Scientist: The target is an ArnR1-like winged helix-turn-helix domain-containing protein from a Candidatus Bathyarchaeota archaeon.

Target sequence: MAVNKSSGNSHRGRLDIISDILEASRRKVRKTQLMYRCNLSFKQVEHYLGFLLERKLLCHVDGDPCTFKITSKGERFLQAYKSLLRLMG

Starting nanobody, numbered sequentially along the chain: QVQLVESGGGLVQAGGSLRLSCTASGRTDGLVFMAWFRQAPGKEREFLATVFWEDGDTYYMDSVKGRFTISRDKGKNTVYLQMDSLKPEDTAVYYCTAIVVGKGVKTYWGQGTQVTVSS

The two are predicted to dock like this:
Amino acid sequence: MAVNKSSGNSHRGRLDIISDILEASRRKVRKTQLMYRCNLSFKQVEHYLGFLLERKLLCHVDGDPCTFKITSKGERFLQAYKSLLRLMG
Amino acid sequence: QVQLVESGGGLVQAGGSLRLSCTASGRTDGLVFMAWFRQAPGKEREFLATVFWEDGDTYYMDSVKGRFTISRDKGKNTVYLQMDSLKPEDTAVYYCTAIVVGKGVKTYWGQGTQVTVSS
Repeated sequence: MAVNKSSGNSHRGRLDIISDILEASRRKVRKTQLMYRCNLSFKQVEHYLGFLLERKLLCHVDGDPCTFKITSKGERFLQAYKSLLRLMG
Repeated sequence: QVQLVESGGGLVQAGGSLRLSCTASGRTDGLVFMAWFRQAPGKEREFLATVFWEDGDTYYMDSVKGRFTISRDKGKNTVYLQMDSLKPEDTAVYYCTAIVVGKGVKTYWGQGTQVTVSS
């Protein structure tokens, strides 16, 4: 997996996309809400949801496979990533 | 807290390779990322690569992708930077960073290790 340094243009790195999804999922969210809020295609959201669920950064809620929420592990990832971004300048 | 000790720097000919190591000690529970930065003379510090500590997933700047490889050994609390196809412009002090999340977020830096690539 690779991350490009963001300069505020349209080419987001994987860490930026992961961070956006985790931020949007602080309250439970549906798949289509993630697509809108994070500017993701259907293929992209499926890819990232699969990755995030596998790593346990997100979890399903309400017994519904289309509803997600950030986990405690995901919160720690997000906090650390924001700190890393400040170091990157 | 957390102490970071880098090693493996030195003088190398262009086209050569070096492997840097950084060992974290102290209160390393909550470690989320370890990263490598470098700072060349007269330039700003530059991010190179990071590893997500728990899973080992890696992320690179484009400028070093394909030439540099970050890896980690959780058992030794050690992160590595394998640097291949070195160029004179890679000459810099290389710094290890650890980002630890407990009650807050804390960032730790190593002392740095000099890498000098001669033409």

Colleague: Every structure and outcome here is a computed prediction, with no lab measurement behind it.

Scientist: Is the V101L, T107V variant predicted to bind worse than the starting design?

Colleague: No, about the same, so the start remains the parent. L101 keeps target R76 but loses Q79 and A80, while V107 trades a hydrogen bond to target S83 for nonpolar contact with L87. These changes may offset each other.

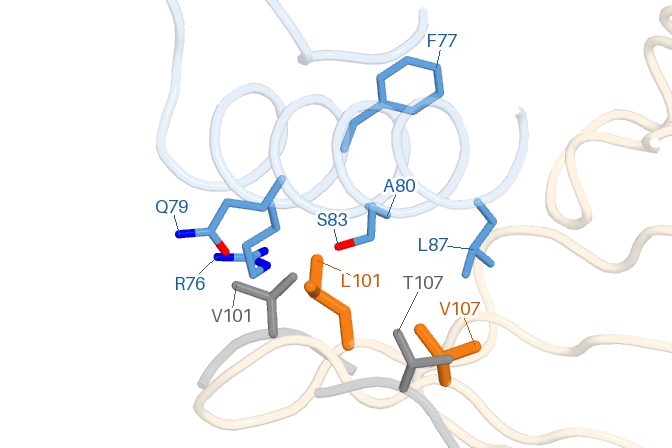
V101L and T107V near target R76, Q79, S83 and L87, with old side chains gray, new ones orange and target residues blue. Throughout, dashed lines are the polar contacts of just the one model drawn; the text goes by what most predictions agree on, which may be fewer bonds.

Scientist: Quick check on V32Q with D55L: predicted gain, loss, or wash?

Colleague: A large gain, making this the parent. Q32 keeps target A80 and exchanges F77 for R76. L55 gives up the salt bridge to target R55 but still lies against it, and reaches F51. Leucine may suit that aromatic neighbor better than a charged group does, though this step doesn't separate the mutations.

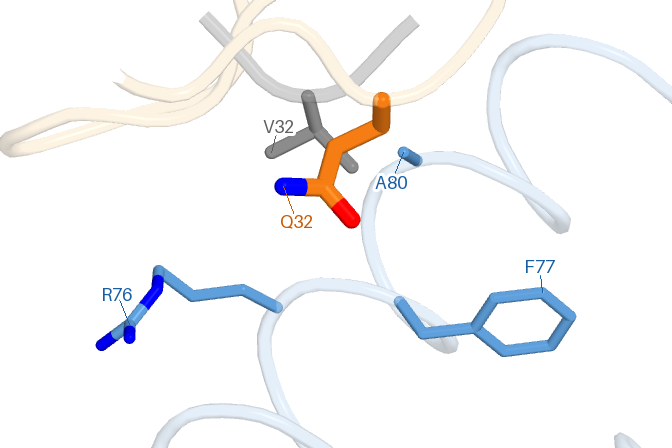
V32Q beside target R76, F77 and A80.

Scientist: Should F33A, L55M, T97W and I99E together bind more tightly than the parent?

Colleague: No, the prediction is far less tightly. F33 nestles among target L15, F77, A80, Y81 and L84, whereas alanine only grazes A80 and L84. M55 adds target L57 and F77, W97 meets target L84 and L87, and E99 hydrogen-bonds to target S83 but leaves L84. The lost nonpolar packing plausibly outweighs the additions.

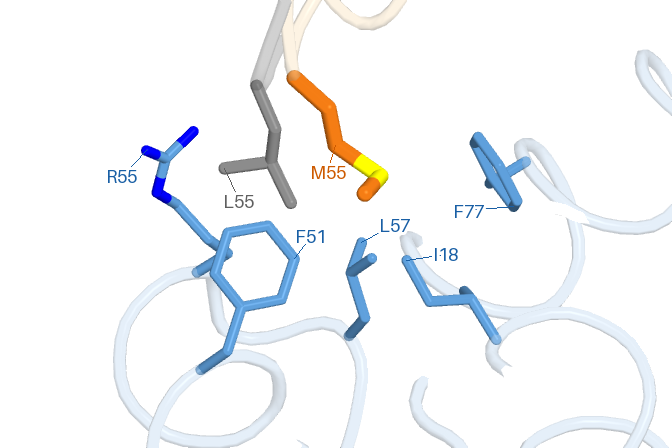
L55M among target F51, R55, L57 and F77.

Scientist: Is F33G with A35V expected to bind worse?

Colleague: Yes, worse. Glycine leaves the ring's site nearly empty, and V35 only brushes target L84 and L87. Binder F52 picks up target Y81 and L84, apparently without making up the difference.

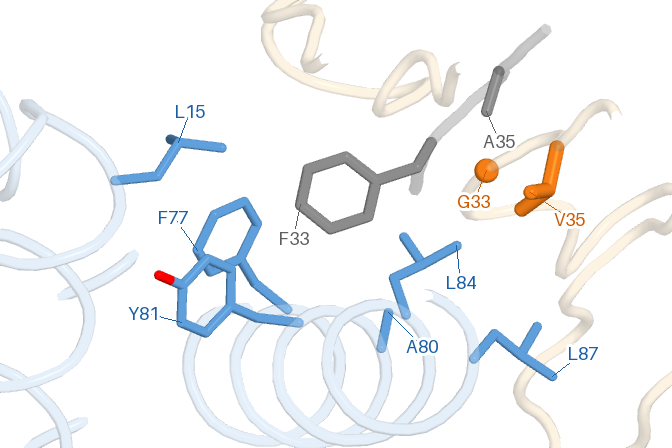
F33G and A35V facing target F77, Y81, L84 and L87.

Scientist: Q32D with L55R: gain, loss, or wash?

Colleague: A large predicted loss. D32 adds a salt bridge to target R76, but the binder's new arginine loses target F51 and sits against the target's own R55. Lost packing and neighboring positive charges could both hurt.

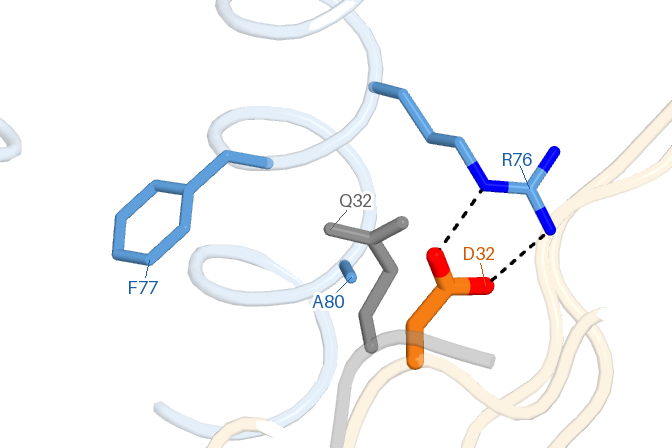
Q32D beside target R76, F77 and A80.

Scientist: Do Y59W, I99D, V101W and T107S tighten predicted binding?

Colleague: No, they weaken it. W59 extends from target M88 onto L15, Y81, L84 and L85, but binder F33 loses target L15, F77 and Y81, perhaps through competition. D99 swaps its packing for a hydrogen bond to target S83, W101 loses target A80, and S107 remains marginal.

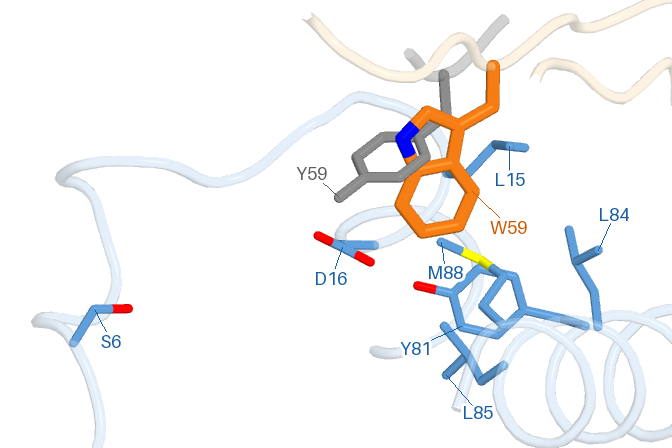
Y59W near target L15, Y81, L84, L85 and M88.

Scientist: Is the Q32W, T97W, I99Y, V101Y variant worse than the parent?

Colleague: Yes, far worse in the prediction. W32 and Y101 both lean on target K73 and R76, W97 reaches target L84, and Y99 retains only target A80. The pose shifts, and binder E54 loses its salt bridge to target K73. This much bulk may not fit the original arrangement.

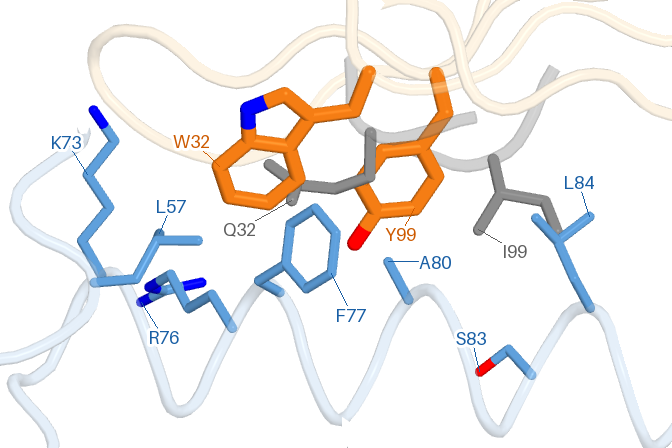
Q32W and I99Y near target K73, R76, F77, A80 and L84.

Scientist: E54Q plus I99F: gain, loss, or wash?

Colleague: A large computed loss. Neutral Q54 forfeits the salt bridges to target R55 and K73, and F99 holds target A80 and S83 but misses L84. Either mutation could be responsible.

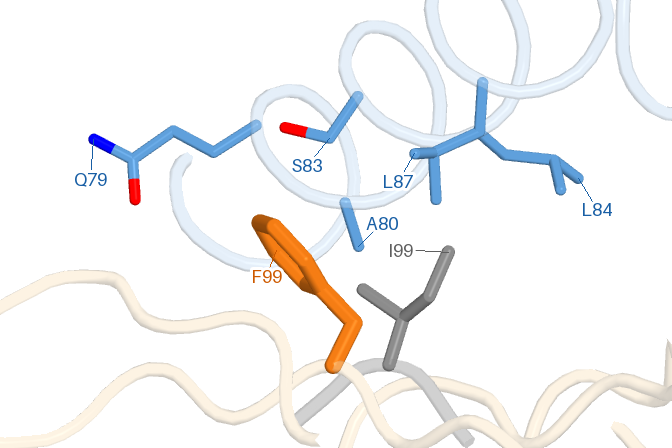
I99F beside target A80, S83 and L84.

Scientist: Would F52L, L55D, V105T and T107V give tighter modelled binding?

Colleague: No, much weaker. L52 loses target L57, and D55 restores the salt bridge to target R55 while dropping F51. T105 loosens from target Q79, though V107 settles against target L87. Binder E54 also loses its bridge to target K73, so the damage seems concentrated in CDR2.

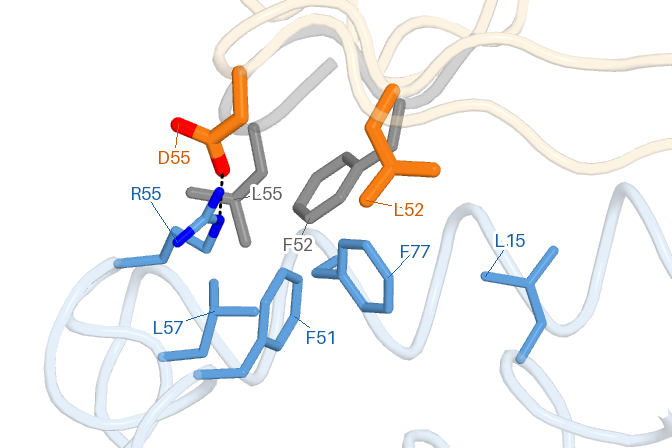
F52L and L55D among target L15, F51, R55, L57 and F77.

Scientist: Is D57Y alone predicted to bind worse?

Colleague: No, better, and it becomes the parent. The aspartate touches target L15 and forms a salt bridge with R14, whereas tyrosine rests against target R14, I18 and F51. Covering that largely nonpolar surface probably repays the lost charge pair.

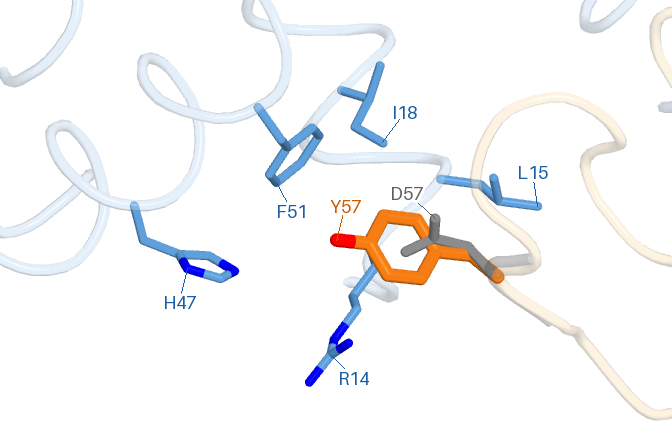
D57Y near target R14, L15, I18 and F51.

Scientist: Quick check on T50I, F52L, L55N and V105T: gain, loss, or wash?

Colleague: A large predicted loss. In the parent, these positions touch target residues including L84, F77, F51 and Q79. The variant cannot be placed reliably on the target, so there are no new contacts to explain the result.

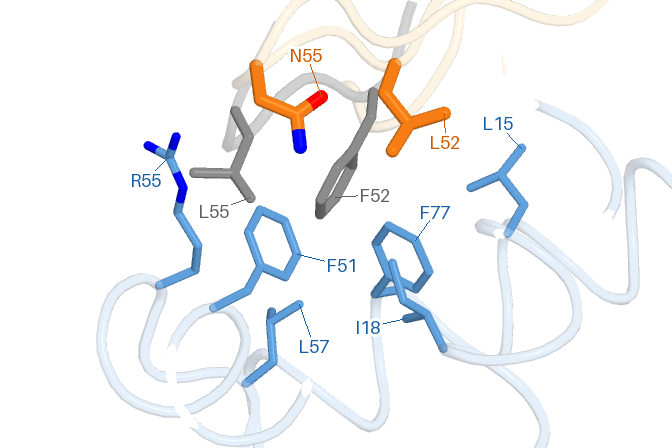
F52L and L55N with target L15, F51, R55, L57 and F77.

Scientist: Does the F33M, L55A, V101I, T107I variant bind more tightly?

Colleague: No, less tightly, as modelled. M33 keeps only target A80 and L84. A55 loses target F51, despite reaching F77 and making a backbone hydrogen bond to R55. I101 loses target R76, and I107 gains target L87. Reduced coverage at binder positions 33 and 55 is a plausible cause.

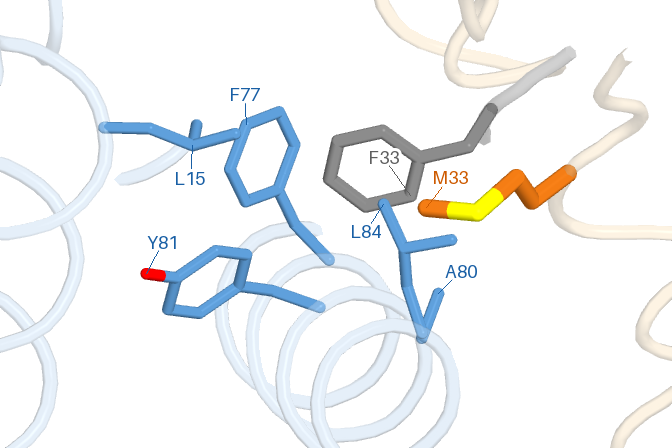
F33M among target L15, F77, A80, Y81 and L84.

Scientist: Is E54D with K103T expected to be worse?

Colleague: No, roughly equivalent, and the parent stays. The shorter D54 still forms salt bridges with target R55 and K73. Neither lysine nor threonine at binder position 103 makes lasting contact.

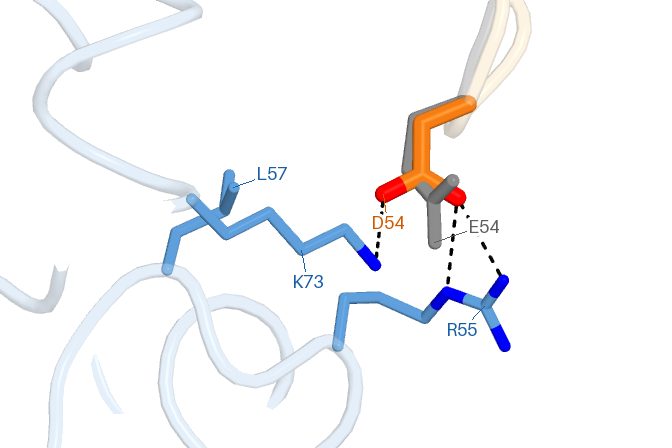
E54D near target R55, L57 and K73.

Scientist: L55D by itself: gain, loss, or wash?

Colleague: A large computed loss. Aspartate pairs with target R55 but abandons F51, the pose moves, and binder F33 and F52 both lose target L15. This step isolates position 55, suggesting that nonpolar packing there is worth more than the salt bridge.

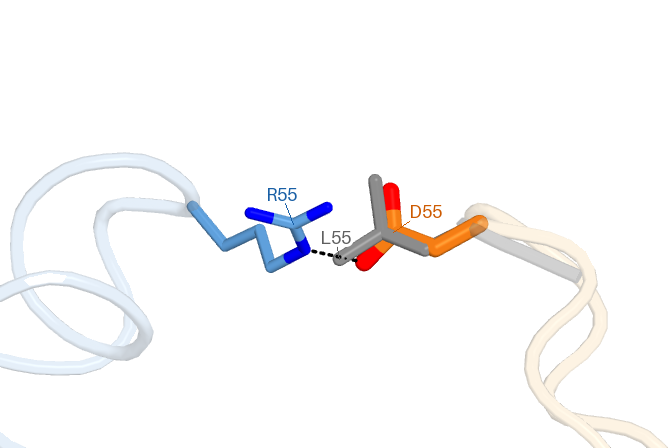
L55D beside target R55, with the old binder laid onto the new pose.

Scientist: Does F33Q with I99D bind more tightly than the parent?

Colleague: No, it is predicted to bind far less tightly. The parent's F33 and I99 both cover target A80 and L84. Polar replacements probably suit that surface poorly, but no dependable pose emerges to show how.

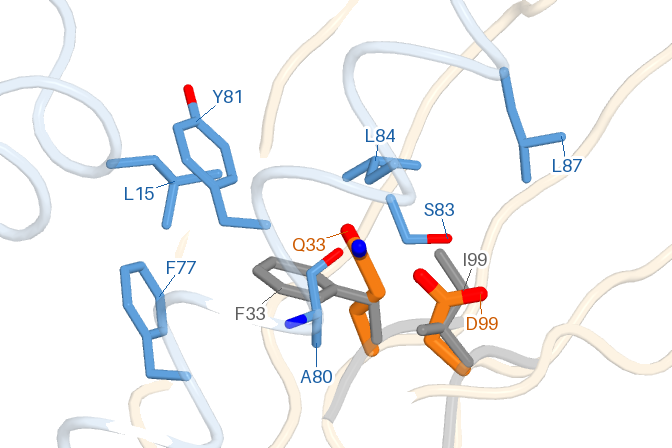
F33Q and I99D laid onto the earlier design's pose, near target F77, A80, Y81 and L84.

Scientist: Is E54D on its own predicted to bind worse?

Colleague: No, about the same, so it isn't kept. Aspartate gives up packing against target R55 but preserves the salt bridges to R55 and K73. Charge seems to matter more than length here.

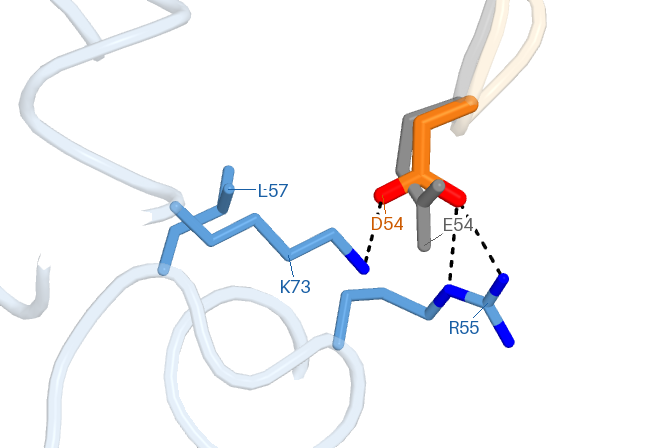
E54D beside target R55, L57 and K73.

Scientist: F52A, E54D, Y57D and T107V: gain, loss, or wash?

Colleague: A predicted gain, and all four carry forward. A52 only skims target L15 and F77, while binder L55 spreads onto target L57 and F77, perhaps using room the ring vacates. D54 keeps the bridge to target K73 and makes a backbone hydrogen bond to R55. D57 trades target I18 and F51 for L15 and the R14 salt bridge, and V107 rests on target L87. No single mutation earns the credit, and undoing the helpful D57Y may work only in this combination.

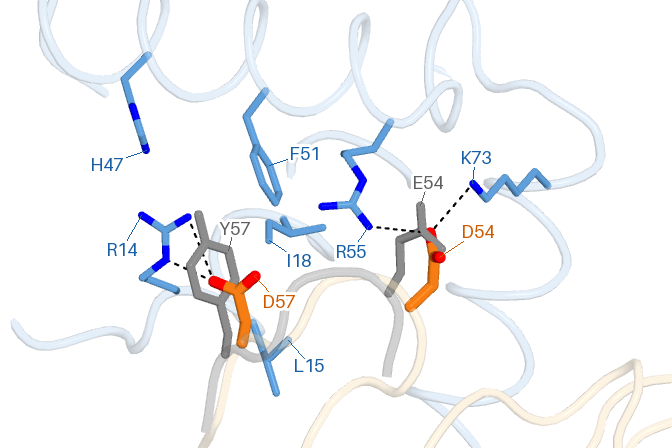
Y57D and E54D near target R14, L15, F51, R55 and K73.

Scientist: Which design is best overall?

Colleague: That one, predicted to bind far better than the start, from which it differs by V32Q, F52A, E54D, D55L and T107V.

Final sequence: QVQLVESGGGLVQAGGSLRLSCTASGRTDGLQFMAWFRQAPGKEREFLATVAWDLGDTYYMDSVKGRFTISRDKGKNTVYLQMDSLKPEDTAVYYCTAIVVGKGVKVYWGQGTQVTVSS

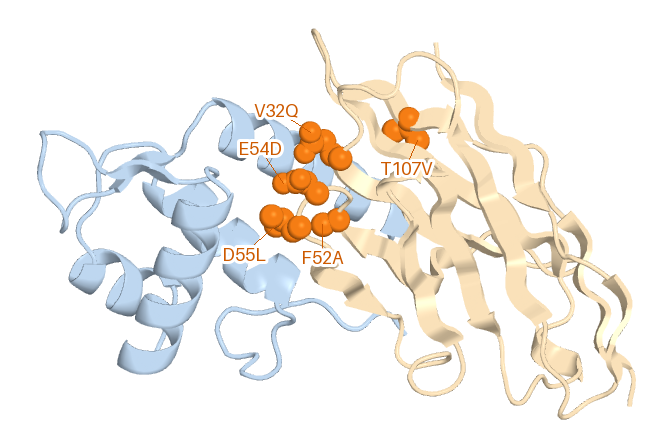
The whole final complex, with the target pale blue, the binder pale orange and side chains that differ from the start as orange spheres.

Scientist: What does this target want from a binder?

Colleague: The predictions favor nonpolar coverage of its helices. The clearest case is leucine at binder position 55, against target F51. They also favor F33 in the patch formed by target L15, F77, A80, Y81 and L84, with I99 alongside, though that evidence comes from combined mutations. Binder F37, F47, Y59, V107 and W109 extend the coverage over target L87 and M88.

Binder position 54 takes either acid, facing target K73. Position 57 can meet target R14 with tyrosine or aspartate, apparently depending on its neighbors, and position 52 can be small in a design that keeps L55. The predictions argue against charge at 55, shrinking 33, acids at 99, and crowding in several large aromatics at once.